Engineer: What is the target, and where does the binder sit?

Analyst: It is a bacterial DUF3168 domain-containing protein, possibly just one domain of it. The site spans several strands and a neighbouring loop. Every structure and binding outcome here is computed, not measured.

Engineer: The target sequence is: MVGYMTLADVKNALLGVLPGKVYHHFAATGAVAPYIVWAEDGQSGSLYGDGKMVKQVMEGTIDLFTKQEYDPLFSEIQHALNNAGIGFRLNSVQFEEDTQIFHHEWVWNIPMGV

The starting binder, a nanobody numbered sequentially along its chain, is: QVQLVESGGGLVQTGDSLRLSCAASGRTFSLKVMGWFRQAPGKERELVAAIDWREGVTYYADFAKGRFTISRDNAKNMLYLRMSSLKPEDTAVYYCAAATFYGDPSLLGLYAYWGQGTQVTVSS

The predicted pose of the binder on its target:
Amino acid sequence: MVGYMTLADVKNALLGVLPGKVYHHFAATGAVAPYIVWAEDGQSGSLYGDGKMVKQVMEGTIDLFTKQEYDPLFSEIQHALNNAGIGFRLNSVQFEEDTQIFHHEWVWNIPMGV
Amino acid sequence: QVQLVESGGGLVQTGDSLRLSCAASGRTFSLKVMGWFRQAPGKERELVAAIDWREGVTYYADFAKGRFTISRDNAKNMLYLRMSSLKPEDTAVYYCAAATFYGDPSLLGLYAYWGQGTQVTVSS
């Protein structure tokens, strides 16, 4: 039975993929790709059953920056989120011409207690 | 779709304080990060401070720590920079900037929206 999750669960899943290159809220100045930035966005989703709150959902984003277009980190992050039971969806994929950096963004969500 | 307008710049003396304001309008619900940048004559534009728009987590360039304070008022869509103990080397055009995703706050490419800038001049 899976219990409620915390922000540490999101951080740890990402650290398992790319140790030493995972940042909370802001990457270090001059961070060199590949690196990951994640953050909670403060929005809580509420799920109701029969007019009562059943579950709260914490939501946030994960931003992956890579030098390679088909970097295996993309799939590795998705596998790590799945294995940790973290809900997610791919939100956007962009290429930054000035820096030559590929940018993948997911929205993640985790169950929280009521 | 987001417009940013700075105000509050001007000519001040060494040691003075000054507060810059940035009014954001448009589709501001998508903003994740806002920041202040500055550009002195002959220098590259550089980060002063950034703030996580929703959570309020702050980041400061080394030269700004202890002297400058970034803050925001989400209800009014306002970003502020309070600058104290101003020095001639703080003379620059100060820009408000906004981003719709997280990353390295010092990278200009993070920010999709920019204001026109406001001049701050600090005399000896």

The reference is the best design so far. In CDR3, its G103 makes a backbone hydrogen bond with target A27. Is G103I favourable for binding?

Analyst: No, it is predicted to be unfavourable, and no reliable pose emerges. Glycine may allow a close approach or backbone shape that isoleucine cannot.

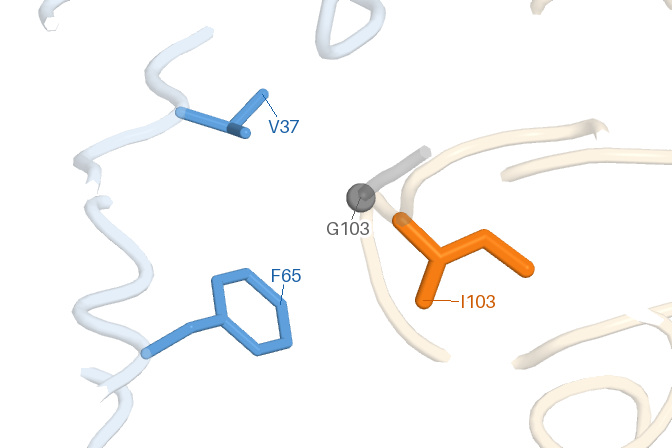
G103I near target V37 and F65, with the old side chain gray, the new one orange and target residues blue. Here and below, any dashes link polar atoms that lie close in one sampled model; the description keeps to bonds found in a majority of the models.

Engineer: Binder D52, in CDR2, hydrogen-bonds to target H25. Is D52E an upgrade?

Analyst: No, a large predicted downgrade, with no dependable placement on the target. The charge is unchanged, so the extra reach may spoil the hydrogen bond.

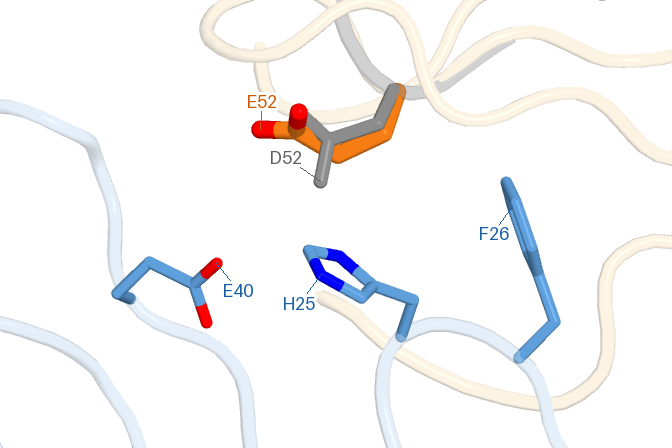
D52E laid onto the earlier design's pose, with target H25, F26 and E40.

Engineer: Binder V57 rests against target H25 and F26, while S106 grazes target T29 and G30, and L107 grazes target Y35. Claim: V57I/S106G/L107I binds better than the reference. Agree or disagree?

Analyst: Disagree; it is predicted to bind worse. The pose is uncertain, and no single mutation can be blamed.

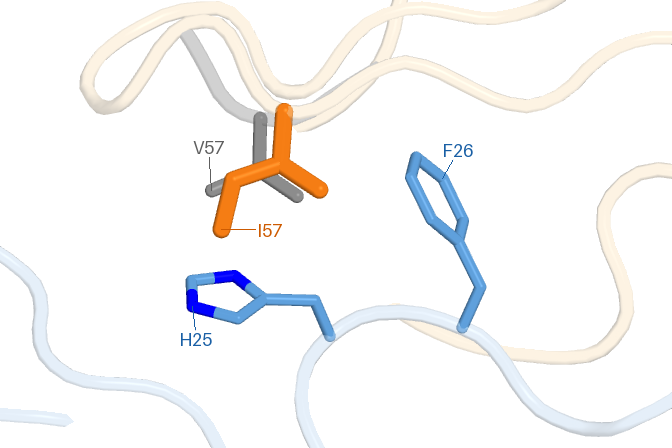
V57I with target H25 and F26.

Engineer: Binder F101, in CDR3, packs against target F65 and H103. Does binding rise after F101L?

Analyst: No, predicted binding falls sharply, and the model finds no convincing pose. Leucine is hydrophobic too, but these target rings probably favour a flat aromatic partner.

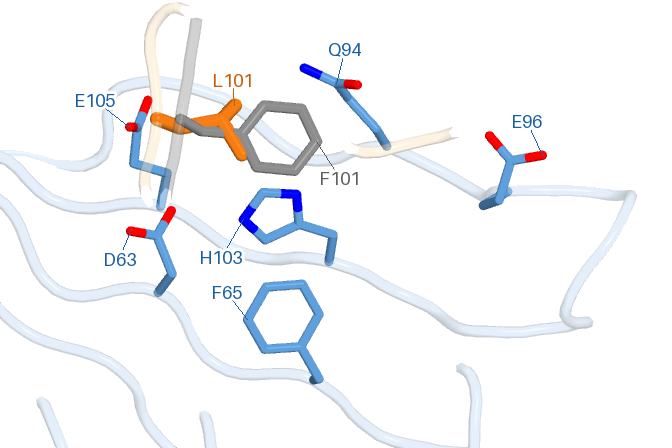
F101L with target residues including F65 and H103.

Engineer: Binder Y102 contacts target V37 and A39. D104 contacts target T29 and hydrogen-bonds to the G30 backbone, while S106 brushes both. Should I prioritize Y102H/D104S/S106T?

Analyst: Yes, predicted binding rises greatly, and this candidate becomes the reference. H102 keeps target V37 and A39, S104 only skims A27 and Y35, and T106 skims T29. A smaller ring or the loss of a negative charge might help, but the contacts don't explain the gain or single out a mutation.

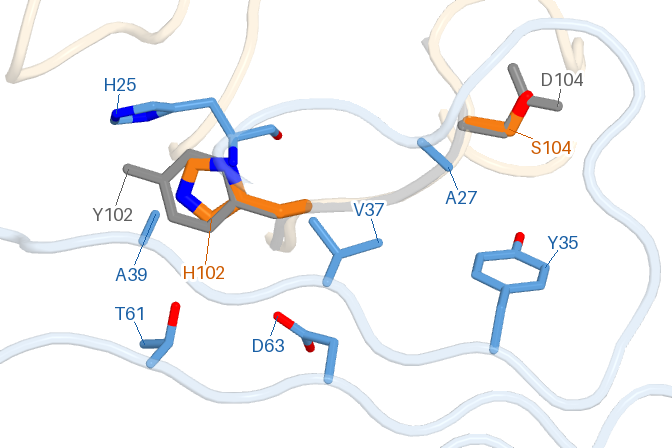
Y102H and D104S with target residues including A27, Y35, V37 and A39.

Engineer: Binder G103 still has its backbone bond to target A27. Does G103K bind more tightly or more loosely than the reference?

Analyst: Far more loosely, by prediction, with no trustworthy pose. Lysine is flexible where isoleucine is branched, so having a side chain at all may be the difficulty.

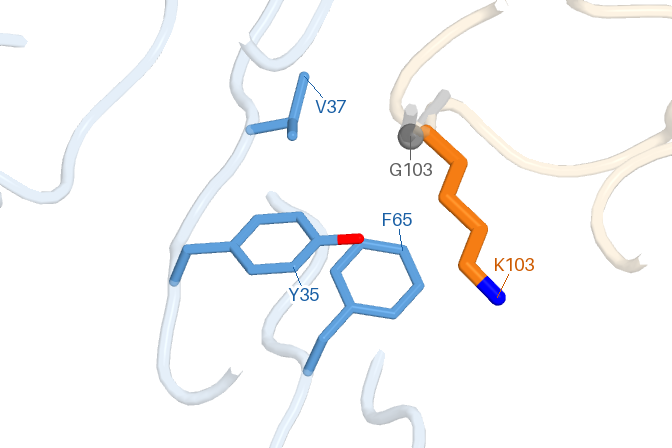
G103K laid onto the earlier design's pose, with target Y35, V37 and F65.

Engineer: In this reference, binder D52 touches target F26 as well as bonding to H25. Is D52I favourable?

Analyst: No, the prediction is unfavourable. I52 lies against both residues but cannot form the hydrogen bond, and binder E55 loses contact with H25. Taken with D52E, this suggests the position needs a short polar side chain.

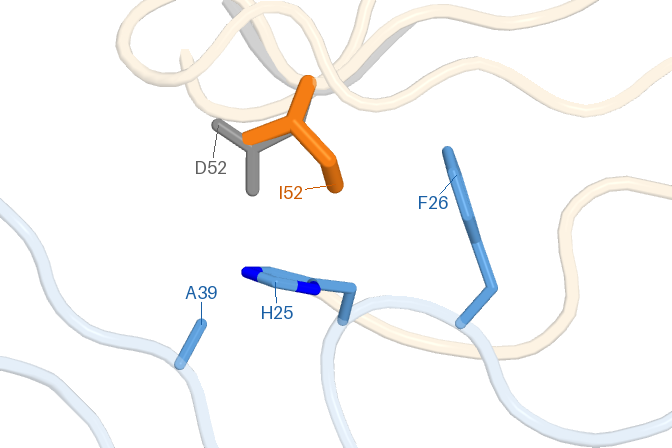
D52I with target H25, F26 and A39.

Engineer: Is G103F, at the binder glycine bonded to target A27, an upgrade?

Analyst: No, a steep downgrade in the model. Yet the backbone bond survives, F103 reaches target F65, and binder L110 meets target E96. The added contacts don't account for the result; fitting the ring may strain the loop.

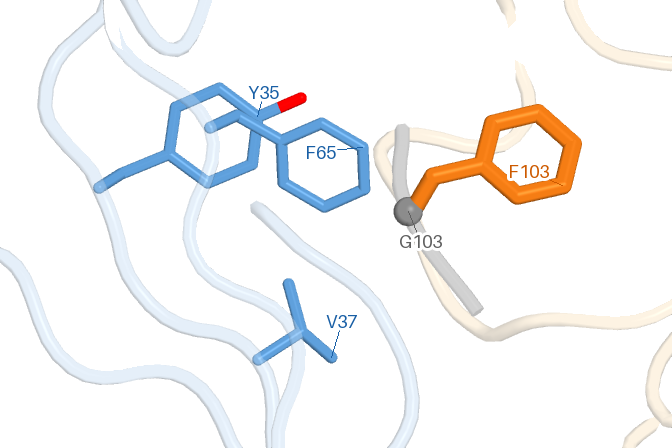
G103F with target Y35, V37 and F65.

Engineer: Binder P105, in CDR3, sits against target F26. Claim: P105L beats the reference. Agree?

Analyst: Disagree; it is expected to bind much worse. L105 still touches F26, but binder A50 no longer does. Proline's compact, rigid ring probably helps the surrounding residues fit around F26.

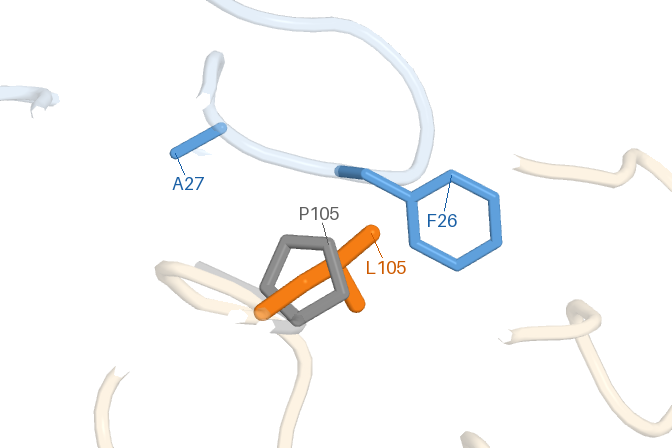
P105L with target F26 and A27.

Engineer: Binder S104 makes only glancing contact with target A27 and Y35. Determine whether binding rises after S104V.

Analyst: Yes, it rises in the prediction, making this the new reference. V104 packs against target Y35, and binder T106 now touches and hydrogen-bonds to target T29, though D52 loses its F26 contact. Valine's methyl groups likely suit the tyrosine ring and steady the loop.

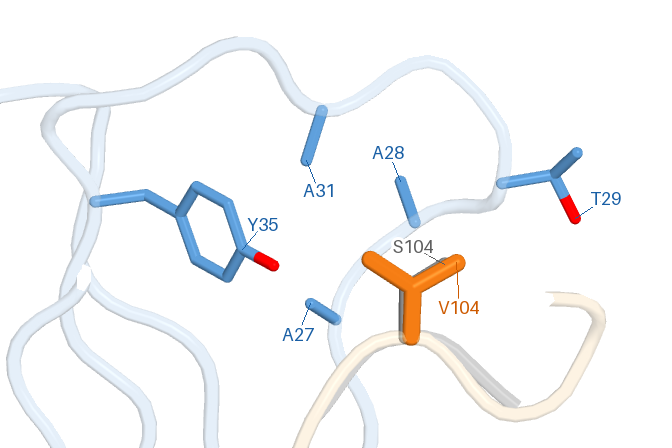
S104V with target residues including A27, T29 and Y35.

Engineer: Binder Y59, in CDR2, hydrogen-bonds to target T29 and, like P105, contacts F26. Binder F101 lies against target F65 and H103. Should I prioritize Y59F/F101W/P105A?

Analyst: No, predicted binding falls. W101 adds target Q94 and E96, F59 and A105 keep F26, and binder D52 regains it. However, F59 lacks the hydroxyl that bonded to T29, and T106 also lets go of T29. Those losses may outweigh the larger ring's contacts, though the mutations can't be separated.

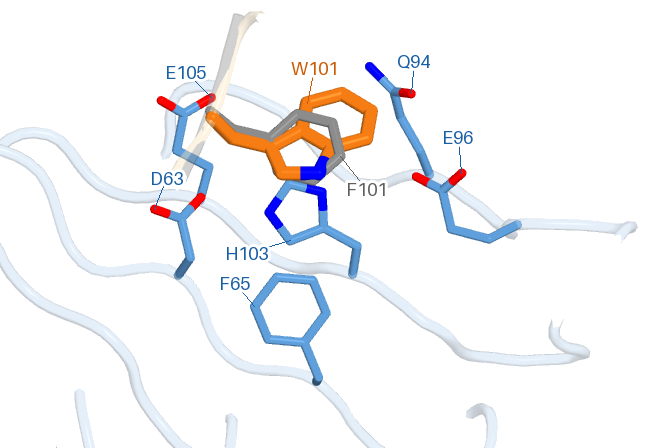
F101W with target residues including F65, Q94, E96 and H103.

Engineer: Binder R54, in CDR2, packs against target D41, with a salt bridge and a hydrogen bond to its backbone. Is R54K tighter or looser?

Analyst: Neither; it is modelled to bind about as well, so R54 stays. K54 drops the backbone bond but keeps the packing and salt bridge, suggesting that either positive side chain serves.

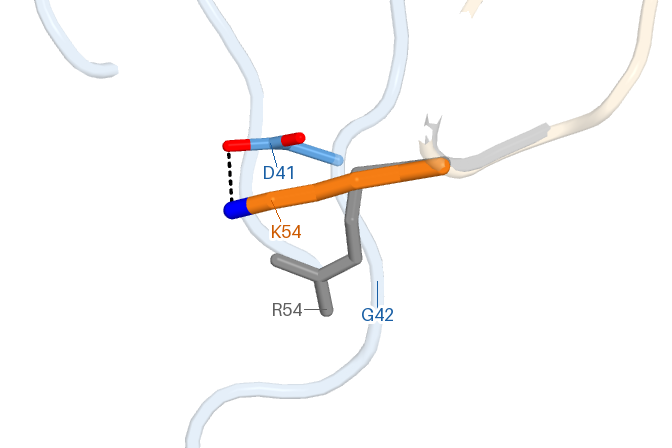
R54K with target D41 and G42.

Engineer: Binder I51 grazes target F26, Y59 and P105 both press against it, and Y59 also bonds to target T29. Is I51V/Y59F/P105V favourable?

Analyst: No, it is predicted to be strongly unfavourable. The new residues keep their F26 contacts, but binder A50 loses its own, and both Y59's and T106's bonds to T29 disappear. Binder H102 trades packing on target H25 for a bond to its backbone. A disturbed fit around F26 and T29 is plausible, without one clear culprit.

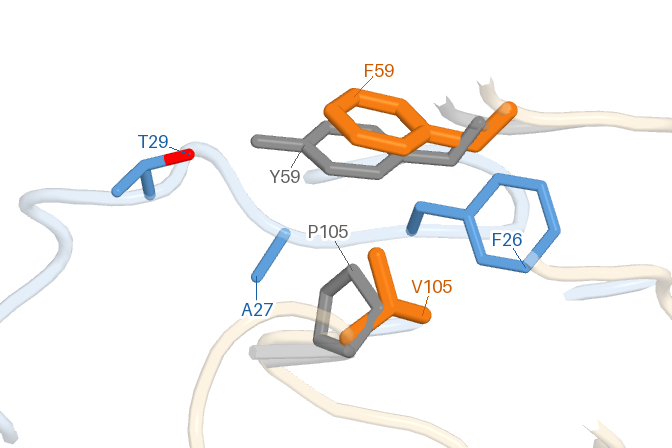
Y59F and P105V with target F26, A27 and T29.

Engineer: What about G103V, where the binder's backbone bonds to target A27? An upgrade?

Analyst: No, a major predicted downgrade, without a credible pose. Even this modest side chain seems too much, supporting the idea that the loop needs glycine here.

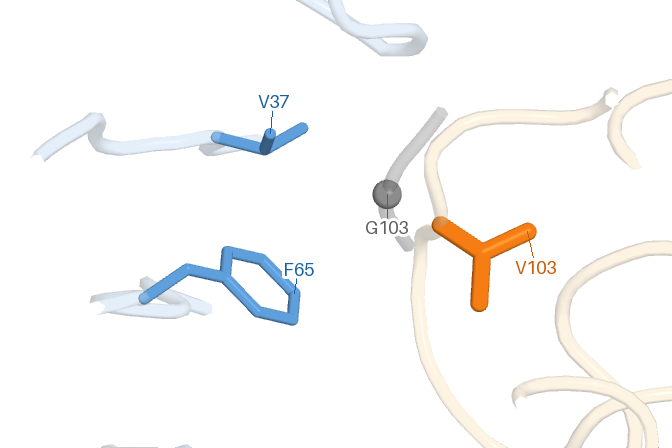
G103V with target V37 and F65.

Engineer: Binder E55, in CDR2, contacts target H25 and E40, its charge close to that of E40. Claim: E55M is the better binder. Agree?

Analyst: Agree, it is predicted to bind better and becomes the reference. M55 keeps both contacts and adds target D41. Methionine probably preserves the long side chain's packing while removing repulsion from this acidic patch.

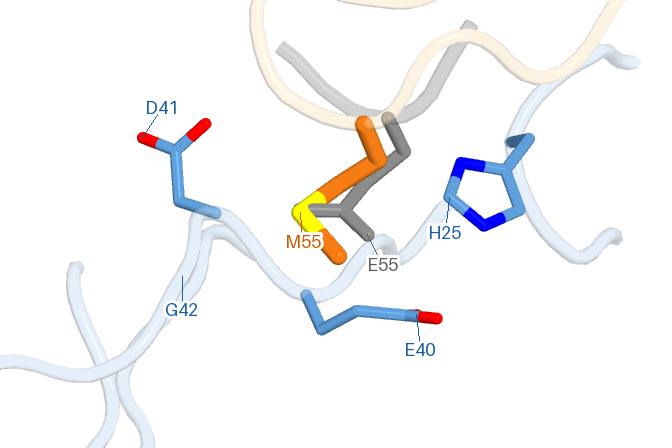
E55M with target H25, E40, D41 and G42.

Engineer: Binder V104 rests on target Y35. Does binding rise with V104S?

Analyst: No, computed binding falls, so valine stays. S104 merely brushes target A27, A28 and Y35, while binder H102 loses target V37 and T106 loses its bond to T29. This mirrors S104V and suggests that valine also positions its neighbours.

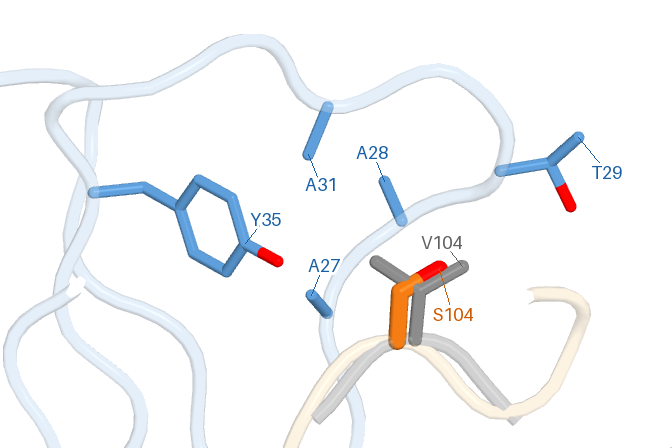
V104S with target residues including A27, A28 and Y35.

Engineer: Binder F101 still contacts target F65 and H103. Should I prioritize F101Y?

Analyst: There is no particular reason to; predicted binding is essentially unchanged, and F101 stays. Y101 touches the same residues, so the ring seems to matter and the hydroxyl to add little.

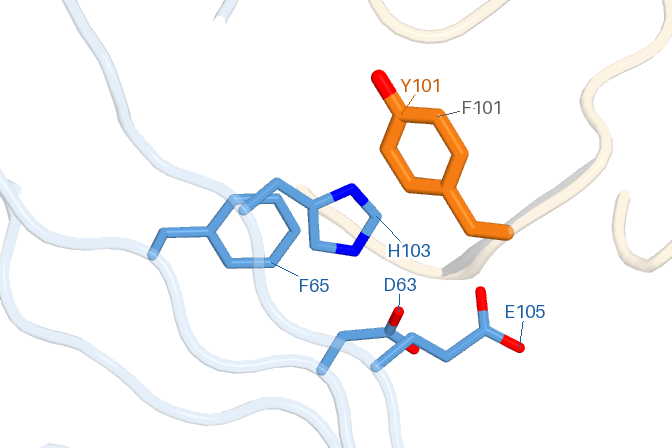
F101Y with target D63, F65, H103 and E105.

Engineer: Which design is best overall?

Analyst: The one carrying E55M/Y102H/D104V/S106T relative to the start. It has a confidently modelled interface and is predicted to bind far better.

Its sequence is: QVQLVESGGGLVQTGDSLRLSCAASGRTFSLKVMGWFRQAPGKERELVAAIDWRMGVTYYADFAKGRFTISRDNAKNMLYLRMSSLKPEDTAVYYCAAATFHGVPTLLGLYAYWGQGTQVTVSS

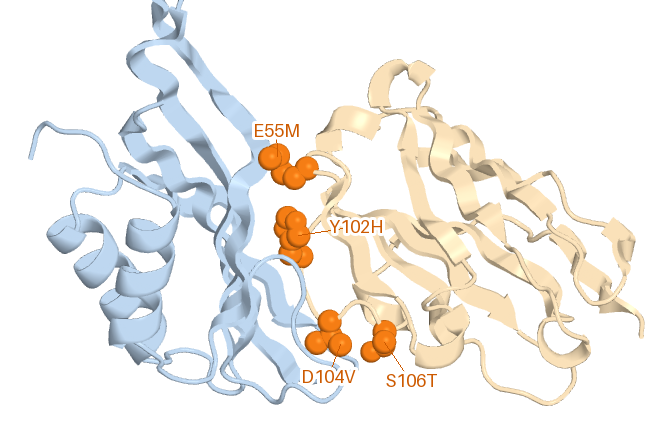
The final complex, with the target pale blue, the binder pale orange and side chains that differ from the start as orange spheres.

Engineer: What does this target want from a binder?

Analyst: The predictions favour a close fit around target F26, supplied by binder V33, A50, V57, Y59 and P105. Hydrogen bonds hold the same target loop: binder D52 to H25, the G103 backbone to A27, and Y59 and T106 to T29.

On the strands, they favour phenylalanine or tyrosine at binder 101 against target F65 and H103, and valine at 104 against Y35. Binder H102 packs against target H25, V37 and A39 and bonds to T61, although its contribution is never isolated. Near target E40 and D41, the favoured design has positive residues at binder 32 and 54 and uncharged methionine at 55.

The predictions argue against replacing binder G103 or P105, making D52 longer or nonpolar, giving up the ring at 101, or putting a negative charge beside target E40. Candidates lacking the Y59 hydroxyl also fare worse, though always alongside other mutations.